# Side-chain substitutions in a minibinder against a TIGR02444 family protein

The target is a TIGR02444 family protein from Caulobacterales.

Target sequence: MRLWQWALEVYVRPSVAGACLSLQDGHGQNVPYLLWAAWRASEGRAADVKAAAQLVRRWDAEVGSPLRAIRRAIKPAWPGIDDGAREDFRNAVKDIELHGEKVLMESLEALSGEPGPALDVFDTLLEAARASGDPPRDGALRALSDALGGPAA

Starting binder sequence: SAGEEILYYFVFVRNGEPNLDDDMKKRVKKFASKSPKRLKIMKNFIEDVKENRPKIAKQMEEVLK

Modelled complex:
């Protein structure tokens, strides 16, 4: 299954969003990156995890975070700028932020190897988390692994 | 799809808006009103994010009333 389609299916599962938020907020993890790691485990795909983590850091620093900052800066009224026009522009930035996450996930998919025998989801998440910075405590990664239900049946 | 809308809300929630804007309130209401299944999906999402984003979760609950 393609990564983006898989992500759309897992986000509606109970506990997935909560586990992702805990890893982001409490442990500094990138949610699309961790979901990529879980997906590649379920598909048994090899990857250069350090290269993936570097790609994610650069994309967030140069694209993701700046777009979020623009969206936040234009939330209040701006003297001399029409309120309706500013709000429409802000909604367009929200759409671009989502599109940017899709671009990142598809690029992470493209650097992943061919499908093979499923890998352990928790171990793969732990490897990915260690490659991206401060490792989360095992409980937070276990919660995400459990919410995803392990490899796809 | 329902998954695309949930991901849209999750990007917004995850990326740190402290309050729902009017556009997001309209989207949440429209999504939840389309079917009982979508309402259940939205309620599950609200429960999932409540611990980490209590203000947003409460605002989403108010939209569903």
């Amino acid at each position: 299954m393609r990564l983006w389609q898989w992500a759309l299916e897992v986000y509606v599962r109970p506990s997935v969003a909560g586990a992702c938020l805990s890893l982001q907020d409490g442990h500094g993890q990138n949610v699309p990156y961790l979901l990529w790691a879980a997906w590649r485990a379920s598909e048994g795909r090899a990857a250069d995890v350090k290269a993936a983590a570097q790609l994610v850091r650069r994309w967030d620093a140069e694209v993701g975070s700046p777009l979020r900052a623009i969206r936040r800066a234009i939330k209040p009224a701006w003297p001399g700028i029409d309120d309706g026009a500013r709000e429409d522009f802000r909604n367009a930035v929200k759409d671009i932020e989502l599109h940017g996450e899709k671009v990142l996930m598809e690029s992470l998919e493209a650097l992943s190897g061919e499908p093979g025998p499923a890998l352990d989801v928790f171990d793969t998440l732990l490897e990915a988390a260690r490659a991206s910075g401060d490792p989360p405590r095992d409980g937070a990664l276990r919660a995400l692994s459990d919410a995803l239900g392990g490899p796809a049946a | 799809s329902a998954g695309e809308e949930i991901l849209y809300y999750f990007v917004f929630v995850r990326n740190g808006e402290p309050n729902l804007d009017d556009d997001m309130k309209k989207r949440v209401k429209k999504f939840a009103s389309k079917s009982p299944k979508r309402l259940k999906i939205m309620k599950n999402f609200i429960e999932d994010v409540k611990e980490n984003r209590p203000k947003i979760a409460k605002q989403m609950e108010e939209v569903l009333k």

All structures and effects on binding described here are computational predictions, not laboratory measurements.

## 1. L7M+E17D

With L7M+E17D, predicted binding is essentially unchanged, and the starting sequence remains the working design. In the binder's first helix, Leu7 lies against target Trp4, Leu8, Tyr11 and Leu98; methionine keeps these hydrophobic neighbours and also reaches target Ala7. In the following loop, Asp17 preserves the salt bridges that Glu17 makes with target Arg71, Lys75 and Arg90. Both substitutions conserve the original chemistry, which probably explains the tolerance.

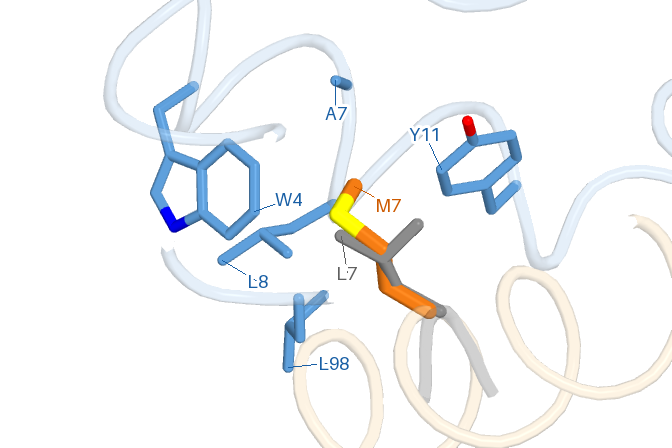
L7M beside target Trp4, Ala7, Leu8, Tyr11 and Leu98, with the old side chain in gray, the new one in orange and target residues in blue. In every panel, a dashed line is a polar contact in that particular model; a bond that most other predictions lack is treated as absent in the text.

## 2. M24Y+D48V

The M24Y+D48V variant is expected to be a much weaker binder and is set aside. Binder position 24, in the second helix, only grazes target Lys94 with either side chain. In the third helix, Asp48 hydrogen-bonds to the backbone of target Ser15, whereas valine cannot do so and rests against target Pro14, Ala17 and Gly18. Binder Ile41 also loses target Val12, while binder Val49 and Arg53 lose target Leu21. Removing a polar anchor may unsettle this helix, although the tyrosine could contribute.

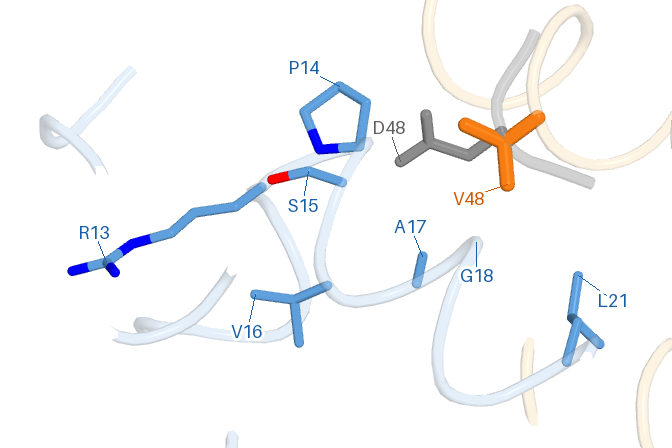
D48V and the target segment from Arg13 to Gly18, together with Leu21.

## 3. R53Y

R53Y reduces predicted binding and is not retained. Binder Arg53, in the loop after the third helix, contacts target Leu21 and forms a salt bridge with target Asp25. Tyrosine keeps the leucine contact but offers the aspartate only a neutral hydrogen bond. This single substitution suggests that the positive charge matters here.

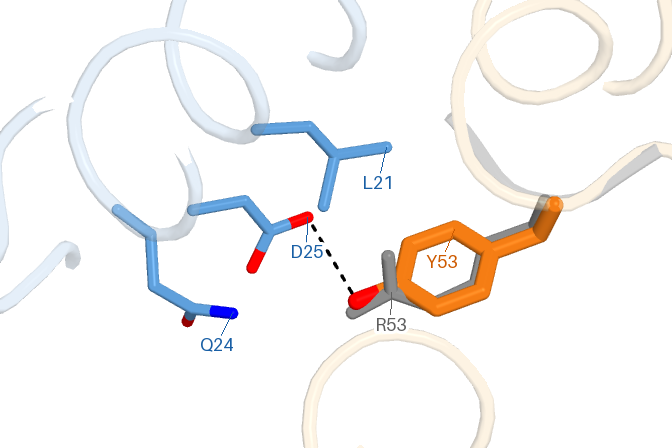
R53Y near target Leu21, Gln24 and Asp25.

## 4. N52Q

For N52Q the predicted effect is neutral, so the working design keeps Asn52. Both amides lean on target Leu21 from the binder's third helix, and the extra methylene finds no new partner.

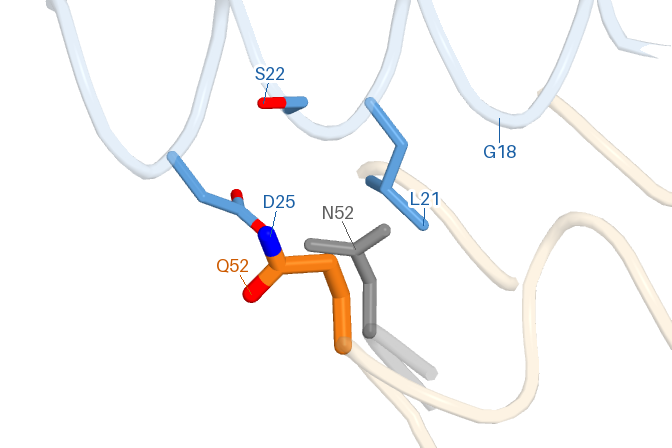
N52Q with target Gly18, Leu21, Ser22 and Asp25.

## 5. E4D+D48N

E4D+D48N leaves predicted binding about the same and is not adopted. Shortening binder Glu4, early in the first helix, loosens its contact with target Leu8. Binder Asn48 exchanges the hydrogen bond to target Ser15 for bonds to the backbone of target Arg13 and Gly18. Binder Asn52 gains a hydrogen bond to target Ser22, while binder Ile6, Ile41 and Phe45 lose some packing. Compared with the valine variant, this suggests that position 48 benefits from hydrogen bonding but need not be charged.

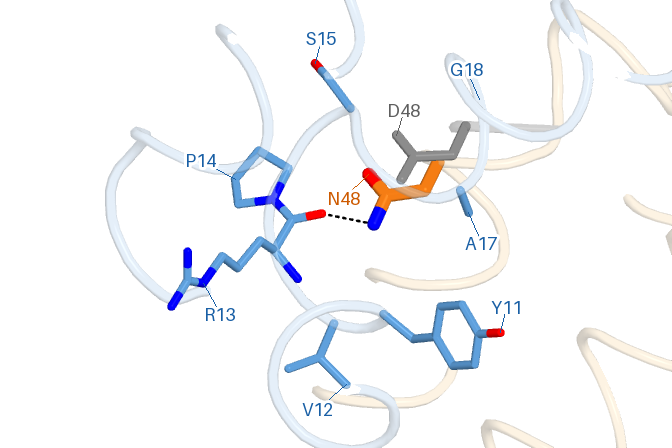
D48N alongside target residues including Arg13, Ser15 and Gly18.

## 6. E17K+V49K

Predicted binding is sharply reduced by E17K+V49K, and the variant is discarded. The model cannot place this binder reliably, so only the old contacts can guide interpretation. Binder Lys17 would put a positive charge among target Arg71, Lys75 and Arg90, and binder Lys49 would replace a hydrophobic partner of target Leu21 with a charged one. Either substitution could be responsible.

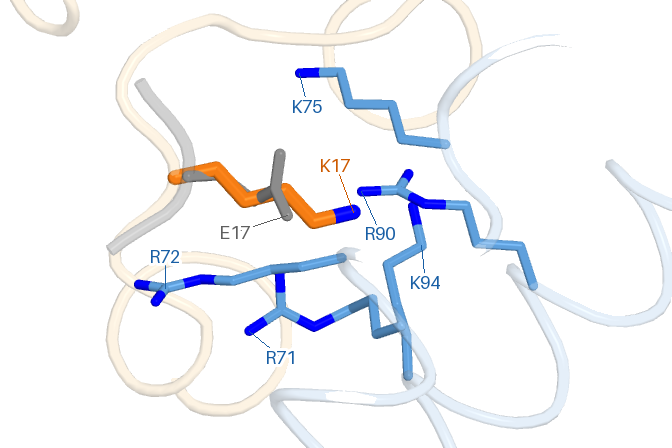
E17K, with the variant superimposed on the earlier design's pose, near target Arg71, Lys75 and Arg90.

## 7. I41V

I41V has no appreciable predicted effect, and Ile41 stays. This third-helix binder residue touches target Val12 with or without its terminal methyl group, so a smaller branched side chain appears sufficient.

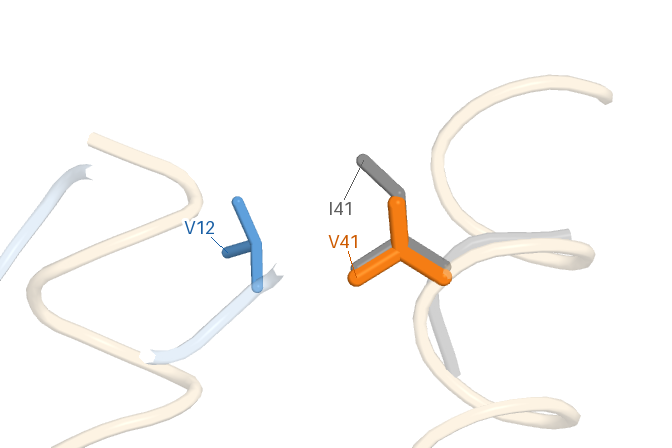
I41V opposite target Val12.

## 8. V11Q

The V11Q variant is expected to bind about as well as the working design and is not kept. Binder Val11, in the first helix, only brushes target Leu98 and Glu101. Glutamine reaches further, lying against target Glu97 and Leu98 and hydrogen-bonding to the Glu97 backbone. However, binder Leu7 loses its contact with target Leu98, which may offset the gain.

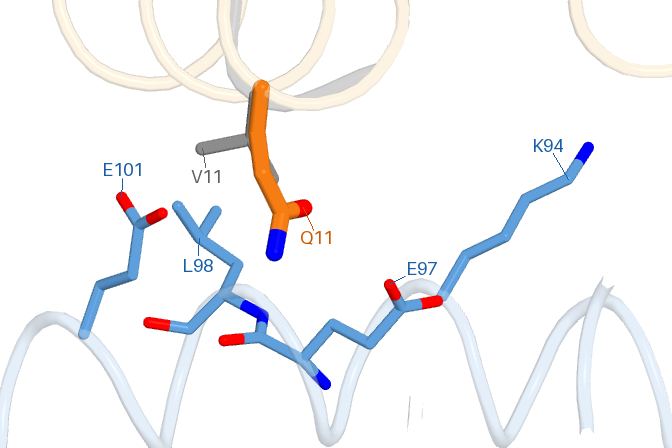
V11Q among target Lys94, Glu97, Leu98 and Glu101.

## 9. P18D+D23E

Predicted binding is improved by P18D+D23E, which becomes the working design. Binder loop position 18 lies just within reach of target Lys75 both before and after. In the second helix, Glu23 keeps the contact that Asp23 has with target Asn91 but gives up the salt bridge to target Lys94. Binder Tyr8 now hydrogen-bonds to that lysine instead of packing against it and target Leu98.

These contacts do not clearly explain the gain. Additional negative charge near a basic target surface may help, but neither substitution is tested alone.

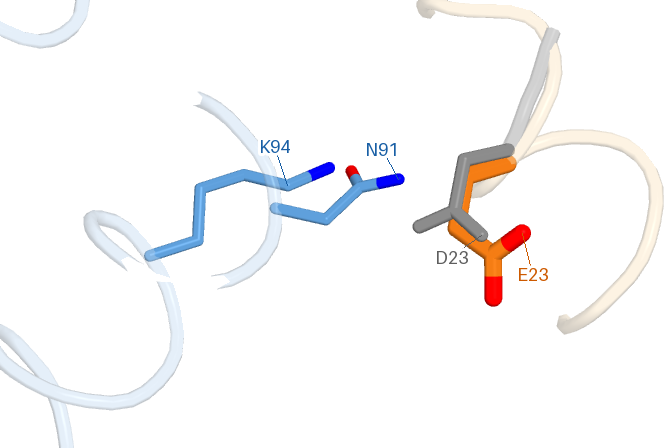
D23E beside target Asn91 and Lys94.

## 10. Y8A+I41L

The predicted effect of Y8A+I41L is negative, and the working design stands. Truncating binder Tyr8, in the first helix, removes its hydrogen bond to target Lys94 and leaves only a marginal contact with target Leu98. Binder Leu41 still meets target Val12. Elsewhere, binder Ile6 loses target Tyr11, and binder Asn19 loses its backbone hydrogen bond to target Lys75. Since position 41 keeps its partner and earlier tolerates valine, the missing tyrosine is the likelier cause.

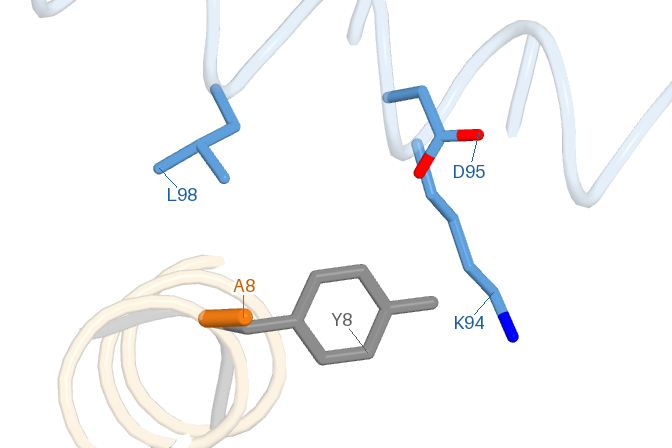
Y8A facing target Lys94, Asp95 and Leu98.

## 11. R14Q+E17A

R14Q+E17A is expected to be a far weaker binder and is dropped. Binder Arg14, near the end of the first helix, lies against target Gln24 and Val31 and pairs with target Glu101, while binder Glu17 engages target Arg71, Lys75 and Arg90. Neither neutral replacement holds a stable contact, and backbone hydrogen bonds from the binder loop to target Arg72 and Lys75 also disappear. The charges probably help to position the binder together, though their separate contributions are unresolved.

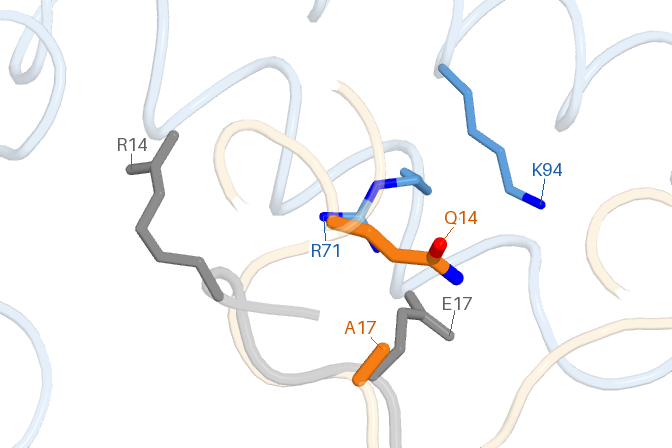
R14Q+E17A, with the old binder superimposed on the new pose, near target Arg71 and Lys94.

## 12. N15Y+N52Y

With N15Y+N52Y, predicted binding holds roughly steady, and both asparagines are retained. At the end of the binder's first helix, Tyr15 loses the hydrogen bond that Asn15 makes to target Arg68, but still lies against it and keeps a backbone bond to target Arg72. Binder Tyr52 covers target Leu21 and Ser22, while binder Arg53 loses its contact with that leucine. The rings seem to fit without adding any net benefit.

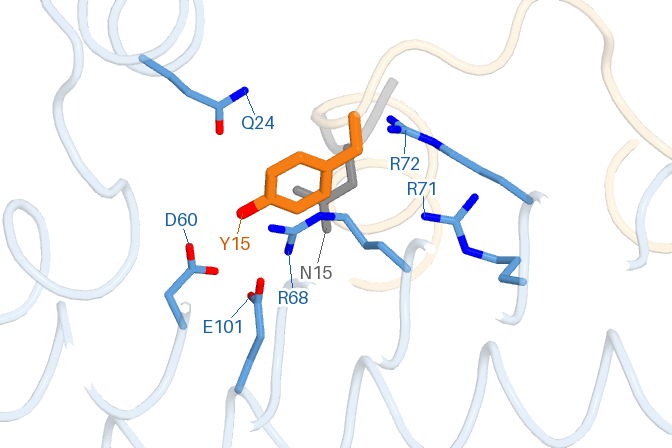
N15Y with surrounding target residues including Arg68, Arg71 and Arg72.

## 13. F10W+F12I

F10W+F12I lowers predicted binding and is not carried forward. In the binder's first helix, Phe10 sits among target Tyr11, Ala17, Cys20 and Leu21. Tryptophan keeps these neighbours, reaches target Val31 and hydrogen-bonds to target Tyr11. Binder Ile12 adds target Arg71 to the contact that Phe12 has with target Lys94, and binder Tyr8 switches from hydrogen bonding back to packing.

The added contacts do not account for the decline. The larger indole may crowd its site, or a β-branched residue may suit position 12 poorly.

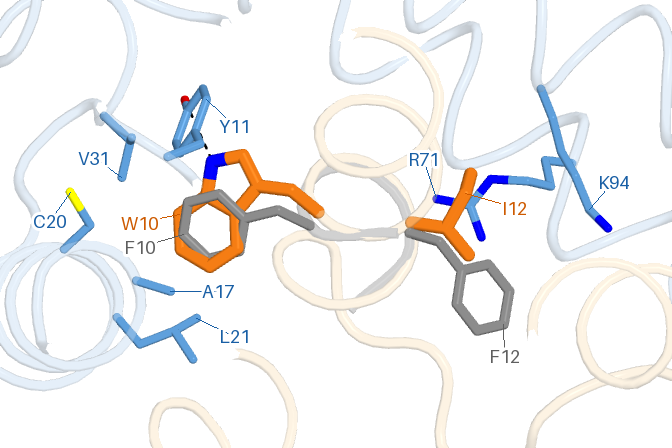
F10W+F12I with target Tyr11, Ala17, Cys20, Leu21, Val31, Arg71 and Lys94.

## 14. F12Q

The predicted effect of F12Q is positive, and this variant becomes the working design. Where binder Phe12 only rests on target Lys94, glutamine lies against both Lys94 and Arg71 and hydrogen-bonds to the arginine. Binder Tyr8 trades its hydrogen bond for packing against target Lys94 and Leu98, and binder Ile6 loses target Val12.

The Ile12 variant shows similar packing at positions 8 and 12 without a predicted gain. The new hydrogen bond is therefore a plausible explanation, although F10W complicates that comparison.

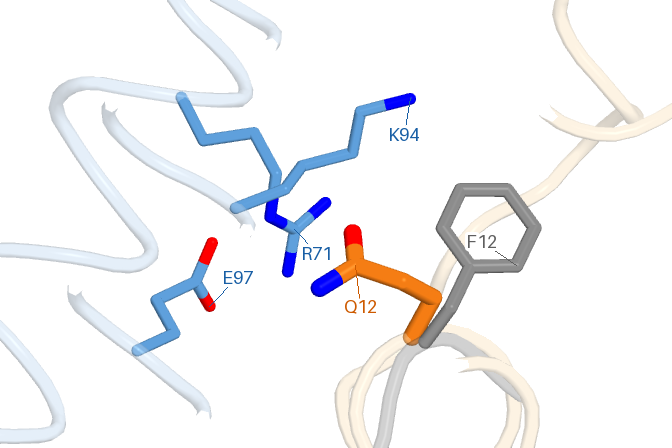
F12Q near target Arg71, Lys94 and Glu97.

## 15. N19D

Predicted binding is effectively unchanged by N19D, so Asn19 remains. This binder loop residue hydrogen-bonds to target Lys75 through its backbone, an interaction that aspartate preserves without adding a salt bridge.

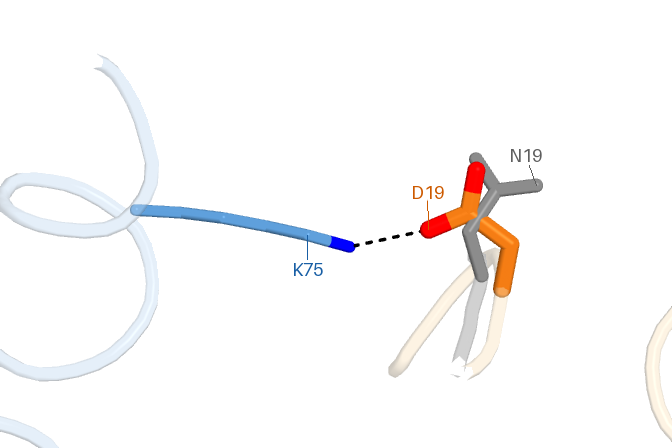
N19D next to target Lys75.

## 16. N19D+N52E

The N19D+N52E variant is expected to be neither stronger nor weaker and is not adopted. Here binder Asp19 does form a salt bridge with target Lys75, replacing the backbone bond, and binder Asp48 gains hydrogen bonds to the backbone of target Ala17 and Gly18. Binder Glu52 keeps the contact with target Leu21 but brings a negative charge close to target Asp25. Attraction and repulsion may cancel, or both may be minor.

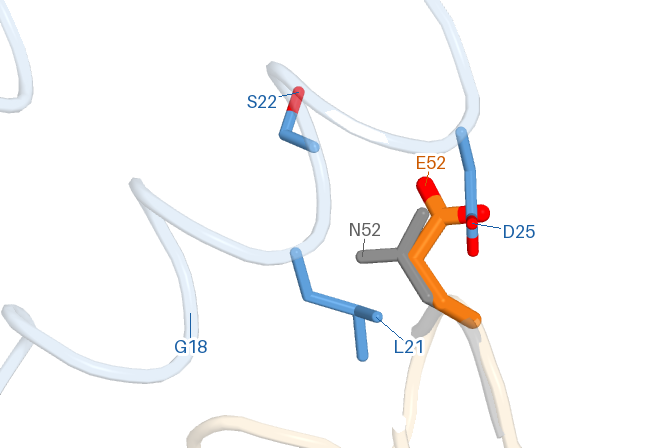
N52E with target Gly18, Leu21, Ser22 and Asp25.

## The resulting design and the target's preferences

The best design combines P18D+D23E with F12Q. It is predicted to bind better than the starting sequence, and its interface is modelled with confidence.

Final binder sequence: SAGEEILYYFVQVRNGEDNLDDEMKKRVKKFASKSPKRLKIMKNFIEDVKENRPKIAKQMEEVLK

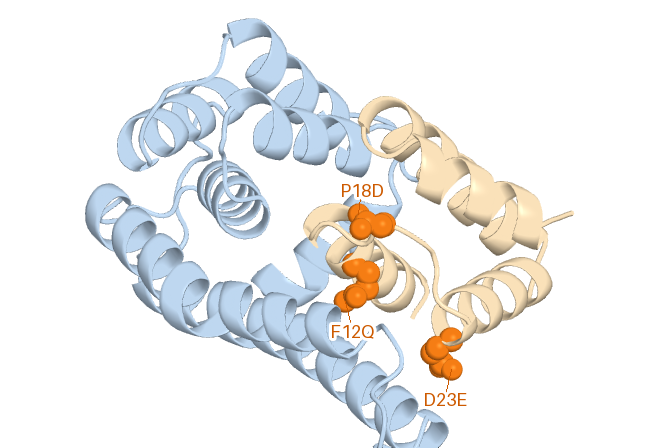
The final complex, with the target in pale blue, the binder in pale orange and side chains that differ from the start as orange spheres.

The predictions favor a first helix with a flexible or branched hydrophobic residue at binder position 7 (methionine or leucine), tyrosine at 8 and phenylalanine at 10, covering the target surface around Tyr11, Leu21 and Leu98. Binder position 12, which faces target Arg71 and Lys94, does best with glutamine among the residues tried.

They also favor complementary charges. Binder position 17 suits glutamate or aspartate against target Arg71, Lys75 and Arg90, within an acidic stretch that includes binder Asp18, Asp21 and Glu23. Binder Arg14 pairs with target Glu101, and binder Arg53 with target Asp25. Along the third helix, position 48 appears to need a hydrogen-bonding side chain, with hydrophobic residues at 41, 45 and 49. Binder positions 11, 15, 19 and 52 accept the replacements tried without a predicted gain.

The changes to avoid are those that accompany weaker predicted binding: neutralizing Arg14 or Arg53, removing or reversing the charge at 17, truncating Tyr8, enlarging Phe10, and placing valine at 48 or lysine at 49. Of these, only the Arg53 substitution is tested alone, so the other cautions remain inferences from paired substitutions.